A protein surface that mixes charged, polar and greasy groups sets a binder a double problem: it must match the shape, and it must repay each polar group for the water it displaces. The surface here belongs to a cell wall hydrolase SleB domain-containing protein from Phyllobacteriaceae, and the binder is a helical miniprotein of 65 residues. Nothing here is measured; every structure and every effect is a prediction.

The target sequence is: MLRKLVRPASGPSRSPFRVALALPFLVLSVQMGQAKTTTIPDEEKKCLATAIYFEARGEPKSGQAAVAQVILNRVEAQAYPDTICEVVYQNREKRNACQFSFACDGKPDVPRDTRAWTRAKEVGSNVLDGRDLIAGIKSATHYHADYVSPYWAPKMRRLSKVGRHIFYQA

The starting binder is: QDDRDDRSARRKFRLIIAMMRSAIRNGLDPDQLRRLRAYFEGRARRFKYSPEEKEEFLAALRALQ

This is the structural model for those sequences.
Amino acid sequence: MLRKLVRPASGPSRSPFRVALALPFLVLSVQMGQAKTTTIPDEEKKCLATAIYFEARGEPKSGQAAVAQVILNRVEAQAYPDTICEVVYQNREKRNACQFSFACDGKPDVPRDTRAWTRAKEVGSNVLDGRDLIAGIKSATHYHADYVSPYWAPKMRRLSKVGRHIFYQA
Amino acid sequence: QDDRDDRSARRKFRLIIAMMRSAIRNGLDPDQLRRLRAYFEGRARRFKYSPEEKEEFLAALRALQ
């Protein structure tokens, strides 16, 4: 009967003198990894994809990219928060004041349509890589569906229609 | 508050630089990169931050290769 028993616990759990043995190689490896981490955080990519999914999953790819561009344009605008996640969830703590209705509907923001979720992630990633940008909405910070007439639309500069959405500069 | 606005500008610039670095890493061709750079340069005009902050951003954008 071949039996490989669990080995005894090895090594002491603590030693004050081992703290002084911080190896230079481990620190250097971490520093090189940090130099390669000048990328967009995964949480930011997830927030962008979530907004695309709930706001535009029924739109063509260009319409999804256009919604993503509006979010990025807001992040760059002085009047808006500094991160994608903050823009997507802006005014969440105010009842019915969210910029995106899904952020305040009291439901978990779980993308149940796996195919649409995968597409939203791809579109978001492409836009973050500078792909599929829509030139006509370069300055857009607002949009609405073509079957509604928001009170603010006459006060803003109309830019372009992409899919079923009309895009505006404030 | 000027100091708060300065920190906000630097965070926004860092996101744009990260997007440009991602585009370069993922192999956009020279024409695509030129258009993307012009896109972000055009948007820098909309910043109400100091001339020094804008120049720091534009210099960082030009230094990306």
């Amino acid at each position: 009967m071949l039996r490989k028993l669990v080995r005894p616990a090895s090594g002491p759990s603590r030693s004050p003198f081992r703290v002084a043995l911080a190896l230079p190689f481990l620190v250097l490896s971490v520093q090189m990894g940090q130099a390669k981490t000048t990328t967009i955080p995964d949480e930011e990519k997830k927030c962008l994809a979530t907004a695309i999914y709930f706001e535009a999953r029924g739109e063509p790819k260009s319409g999804q990219a256009a919604v993503a561009q509006v979010i990025l344009n807001r992040v760059e605008a002085q009047a808006y928060p500094d991160t994608i996640c903050e823009v997507v969830y802006q005014n969440r703590e105010k009842r019915n004041a969210c910029q995106f209705s899904f952020a305040c509907d009291g439901k978990p923001d779980v993308p149940r349509d796996t195919r649409a979720w995968t597409r939203a992630k791809e579109v978001g990633s492409n836009v973050l890589d500078g792909r599929d940008l829509i030139a006509g909405i370069k300055s857009a910070t607002h949009y609405h569906a073509d079957y509604v007439s928001p009170y603010w639309a006459p006060k803003m500069r109309r830019l372009s229609k992409v899919g079923r959405h009309i895009f505006y500069q404030a | 508050q000027d100091d708060r606005d300065d920190r906000s500008a630097r965070r926004k610039f860092r996101l744009i630089i990260a997007m440009m670095r991602s585009a370069i890493r993922n192999g956009l061709d020279p024409d695509q990169l030129r258009r993307l750079r012009a896109y972000f340069e055009g948007r820098a005009r909309r910043f109400k931050y100091s001339p020094e902050e804008k120049e720091e951003f534009l210099a960082a954008l030009r230094a990306l290769q």

Each mutant is made from the best design so far, the incumbent, and compared with it. The first incumbent is the starting binder, which cannot be placed on the target with confidence.

The A18I + M19I + S22L mutant is predicted to bind the target worse. All three changes put branched, greasy side chains on helix 1. Neither design settles into a reliable orientation, so there are no contacts to explain the loss.

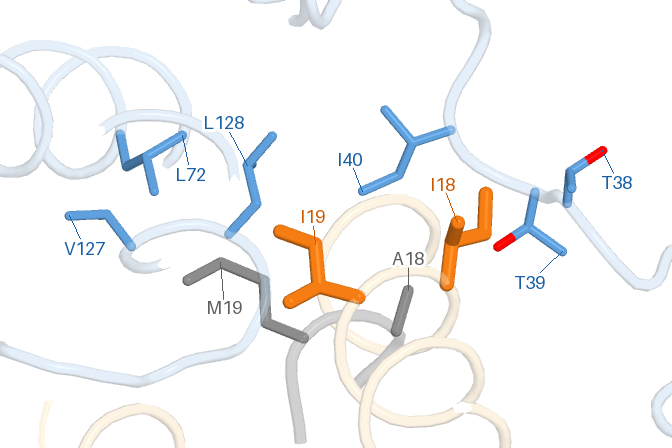
Binder changes M19I and A18I near target T38, I40 and L128, with old side chains gray, new ones orange and target residues blue. These views use one predicted model apiece and draw its polar contacts as dashes; some don't hold up in repeat predictions, and the text doesn't count them.

Versus the incumbent, M19F + R25N binds worse in the prediction. Helix 1 gains an aromatic ring and loses a positive charge, but its position on the target stays uncertain, and neither change can be singled out.

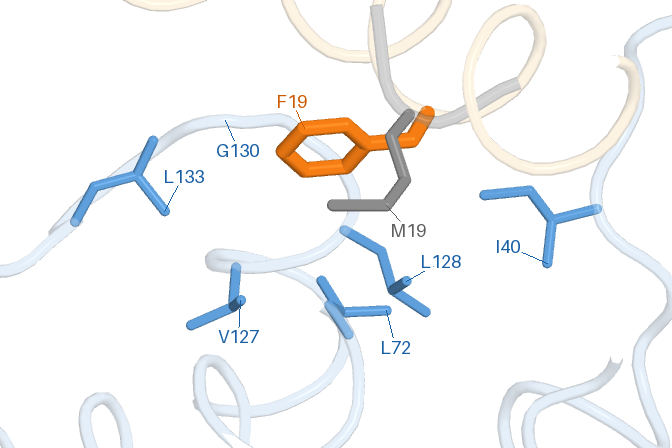
M19F near target I40, L72 and L128, with the old binder laid onto the new pose.

With A23H + Y39M, interaction with the target is expected to be disfavoured. An imidazole replaces a methyl on helix 1 and a flexible thioether replaces a phenol on helix 2, again without producing a dependable interface.

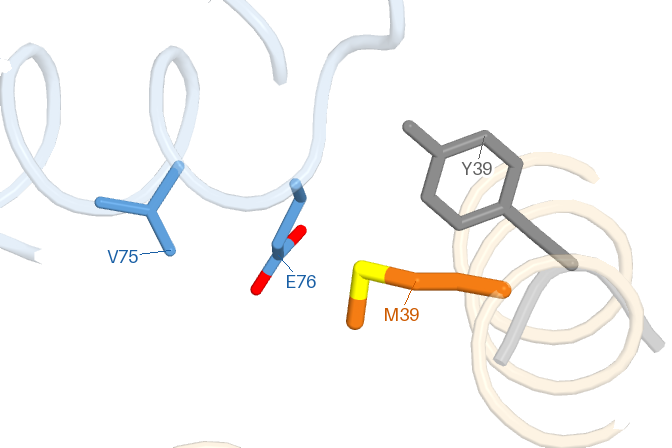
Y39M near target V75 and E76, with the old binder laid onto the new pose.

The K48Y mutant should, by computation, bind less tightly than the incumbent. Trading charge for a ring in the loop after helix 2 leaves the binding mode unresolved, and the starting design stands.

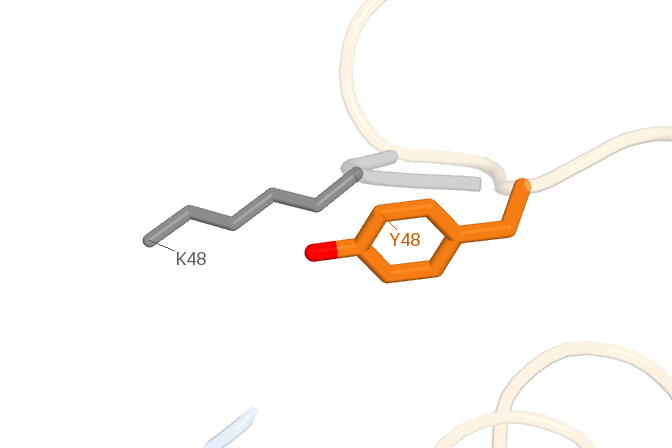
K48Y, with the old binder laid onto the new pose and no target residue close enough to draw.

With L36F, the binder is predicted to bind far more avidly. Where the leucine had no assignable partners, the phenylalanine on helix 2 lies against target D129, G130 and L133 in a well-defined complex. Glycine leaves the backbone exposed, and a flat ring plausibly covers it better than a branched leucine while also reaching the greasy L133. This mutant becomes the incumbent.

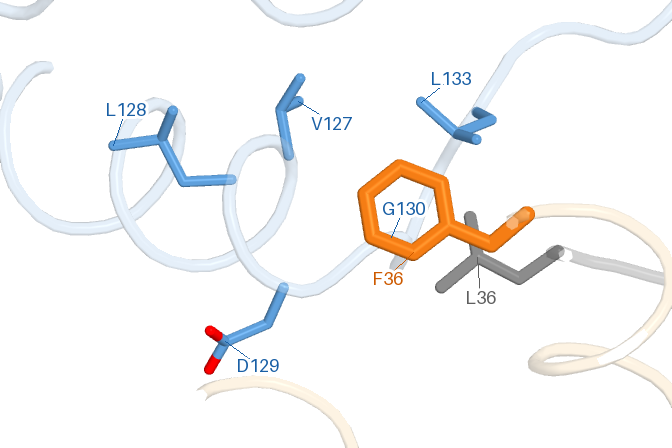
L36F beside target D129, G130 and L133.

Carrying R25T + Y39H + F47K, the binder is expected to attach far less firmly. In the incumbent, R25 hydrogen-bonds to the target's T38 backbone, Y39 bonds to target N73 and rests against K138, and F47 covers target E76 and A77. The new T25 and K47 find no lasting partners, H39 only grazes the surface, and binder R43 loses its hold on N73. The damage is probably shared, since both helices give up contacts.

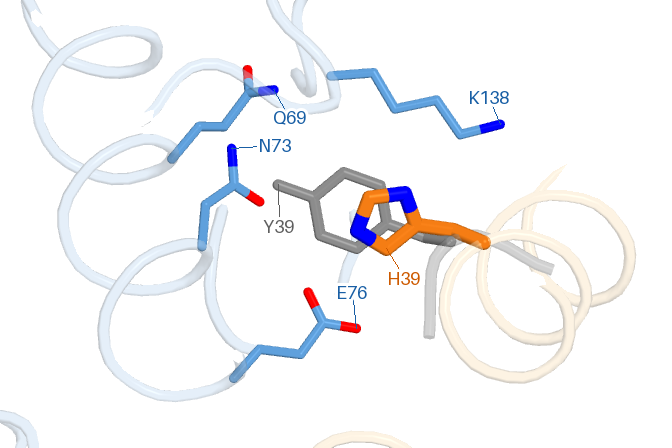
Y39H near target N73, E76 and K138.

For L15F, the prediction is much worse binding. L15 on helix 1 sits against target I84. The ring keeps that contact and adds V75, but binder A18 parts from target T39 and binder S22 loses its hydrogen bond to D129. The extra bulk seems to unseat the helix farther along.

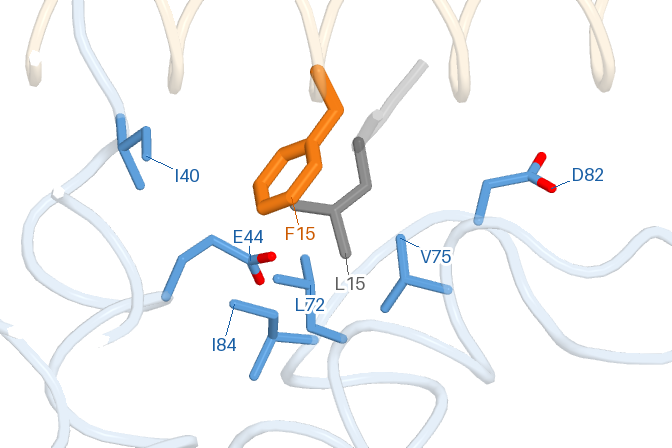
L15F beside target V75 and I84.

Versus the incumbent, D2S + A60E is computed to bind better. Neither position, on helix 1 or helix 3, holds the target before or after, and the backbone of binder K48 even loses a hydrogen bond to target Q78. The contacts do not explain the gain. Both changes are carried forward with L36F.

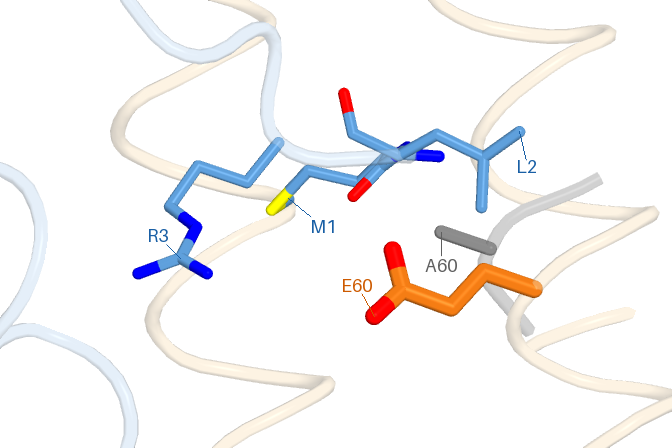
A60E with target M1, L2 and R3.

Under R14G + L15V + E60Q, the modelled interaction is strongly disfavoured, and the binder no longer has a reliable placement. Beforehand, R14 only brushes target T37, L15 meets I84, and E60 has no steady partner. Glycine may weaken helix 1 and valine may fall short of I84, but these effects cannot be separated from each other or from E60Q.

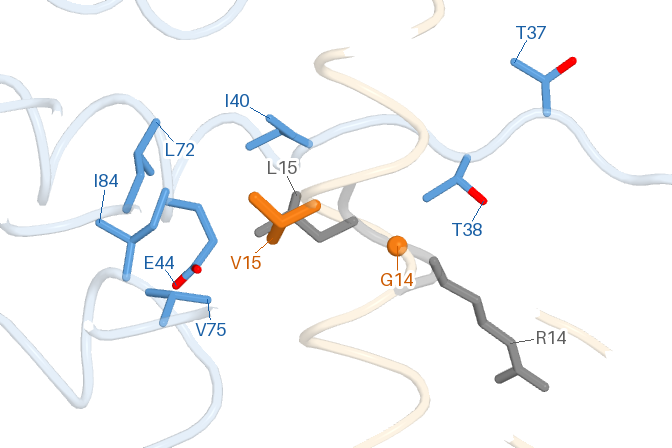
L15V and R14G near target T37, I40 and I84.

The M19R mutant is expected to bind less tightly than the incumbent. M19 on helix 1 nestles among target I40, L72 and L128. Arginine keeps I40 and L128, forms a salt bridge with E76, and hydrogen-bonds to the backbone of V127 and L128. The binder also shifts: its Q32 gains target R131 and its R43 gains a bond to N73, but L28 leaves G130, F36 leaves L133, and Y39 loses its bond to N73. That rearrangement may cost more than the new bonds repay.

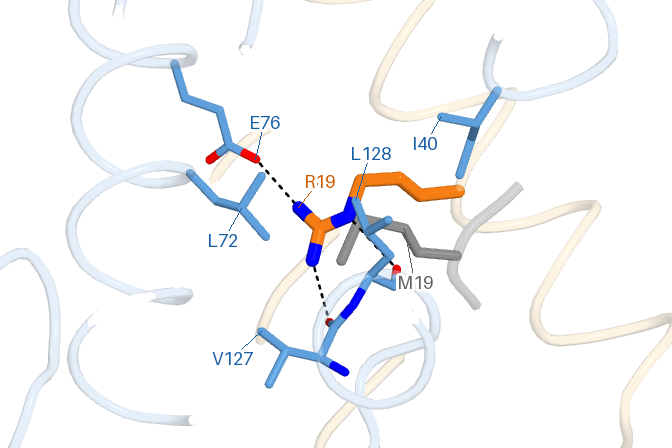
M19R among target I40, L72, E76, V127 and L128.

With K48T, the prediction is that the binder may well bind less avidly. The loop lysine has no steady partner, whereas threonine hydrogen-bonds to target Q78 through both backbone and side chain. Binder F47 also reaches Q78, and R43 gains a bond to N73. These added contacts leave the loss unexplained.

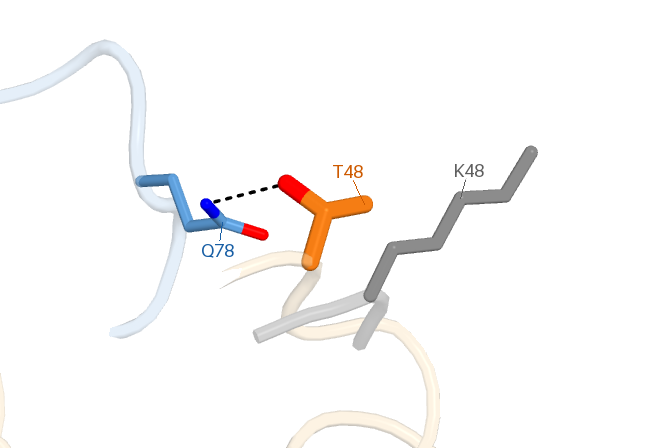
K48T beside target Q78.

Carrying F13Y + E53S, the binder is predicted to attach less firmly. These positions, on helices 1 and 3, make no lasting target contact in either form. Binder R43 gains a bond to the target's K138 backbone while binder Y49 comes away from Q78, so the effect is presumably indirect.

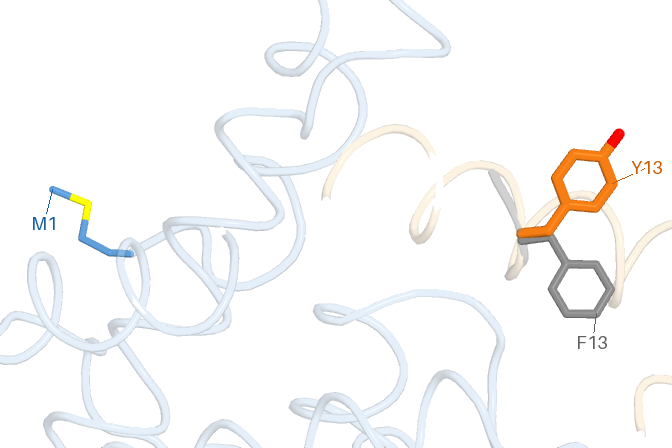
F13Y with target M1.

L15F, now made on the incumbent containing D2S + A60E, is again predicted to bind far worse. The ring touches target I40 and V75 as well as the leucine's partner I84, and this time no contacts disappear elsewhere. The earlier losses along helix 1 therefore cannot be the whole explanation; a poor fit of the rigid ring would be consistent with both results.

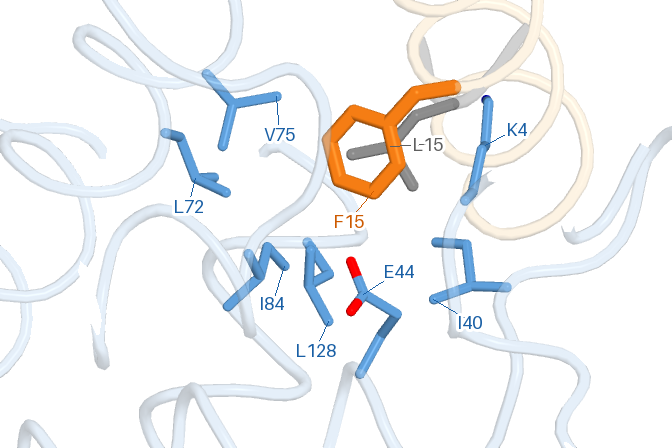
L15F among target I40, V75 and I84.

Versus the incumbent, F36Y + E53Q + L58A binds far worse in the prediction. Tyrosine keeps the ring's contacts and adds a hydrogen bond to the target's L128 backbone, and binder K48 regains its backbone bond to Q78. However, binder A18, M19 and L28 lose touch with target T38, L72 and G130, respectively. Positions 53 and 58 on helix 3 stay off the interface. The hydroxyl might tilt the binder, or L58A might loosen its fold; this mutant cannot distinguish them.

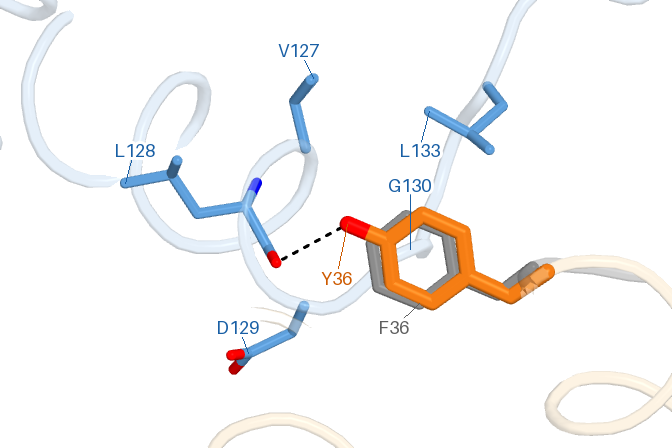
F36Y beside target L128, D129, G130 and L133.

Under R14A + M19R + K48T, interaction with the target is predicted to be favoured. Position 14 goes from grazing target T37 to grazing T38, and T48 only skims Q78. R19 again gives up L72, keeps I40 and L128, and bonds to E76 and the backbone of V127 and L128. Binder L28 loses G130, Y39 loses its bond to N73, and R43 switches from the backbone of N73 to its side chain, but F36 now retains L133.

M19R and K48T each lose alone against this same incumbent, so their effects depend on context. Alanine may steady helix 1 or offset the added positive charge, although R14A is not tested alone. All three changes are kept.

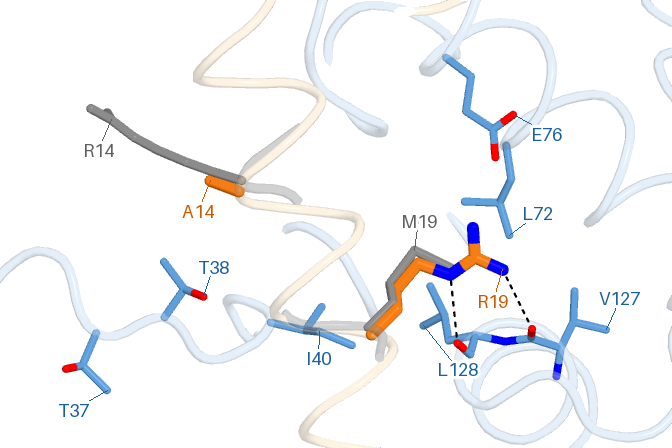
M19R and R14A near target T38, I40, E76 and L128.

The L28D mutant is expected to bind about as well as the incumbent. The leucine, in the loop after helix 1, leans on target R131, while aspartate makes no steady contact despite its complementary charge. Binder Q32 gains a bond to the G130 backbone and R19 loses I40, so gains and losses may roughly cancel. The change is not kept.

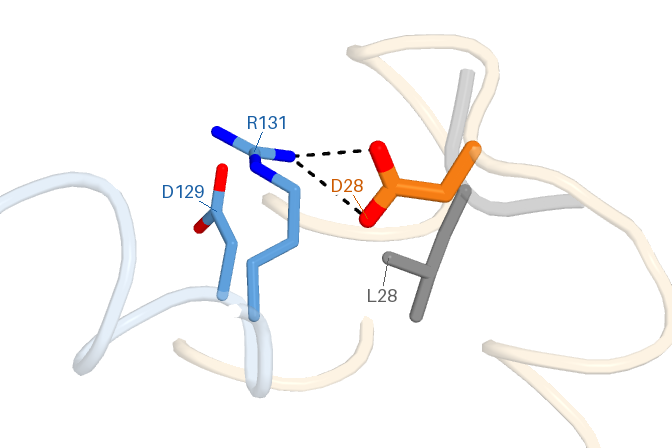
L28D near target D129 and R131.

The best design overall carries D2S + R14A + M19R + L36F + K48T + A60E. It has a confidently modelled interface and is predicted to bind far better than the start.

Its sequence is: QSDRDDRSARRKFALIIARMRSAIRNGLDPDQLRRFRAYFEGRARRFTYSPEEKEEFLAELRALQ

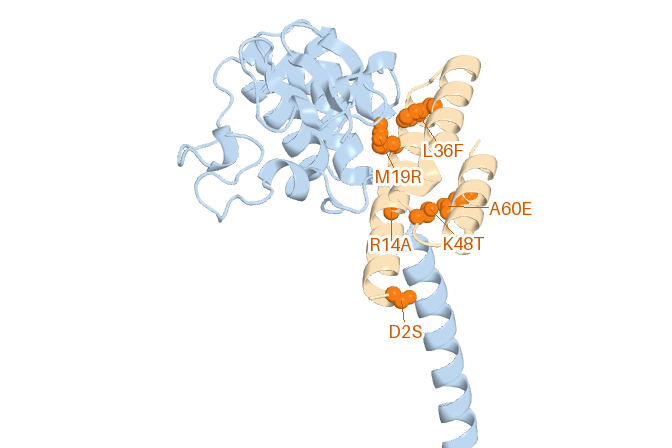
The final complex, with the target pale blue, the binder pale orange and side chains that differ from the start as orange spheres.

Against this target, the predictions favour above all a phenylalanine at binder position 36, lying across target D129, G130 and L133. At position 15 they prefer leucine to a ring against I40 and I84. Arginine at 19 suits a spot where greasy side chains adjoin E76 and backbone carbonyls, but it is favoured only in the company of R14A + K48T.

Polar contacts, not tested individually, surround these positions. Binder S8, R11 and K12 engage target D82, S22 and N26 bond to D129, and R43 links N73, E76 and S139. The predictions also favour retaining binder R25, Y39 and F47 as a group, with the two rings finally resting on target L133 and E76. They argue against extra bulk at 15, against the combinations that put glycine in helix 1 or pair Y36 with a trimmed L58, and against judging a change by its new hydrogen bonds alone.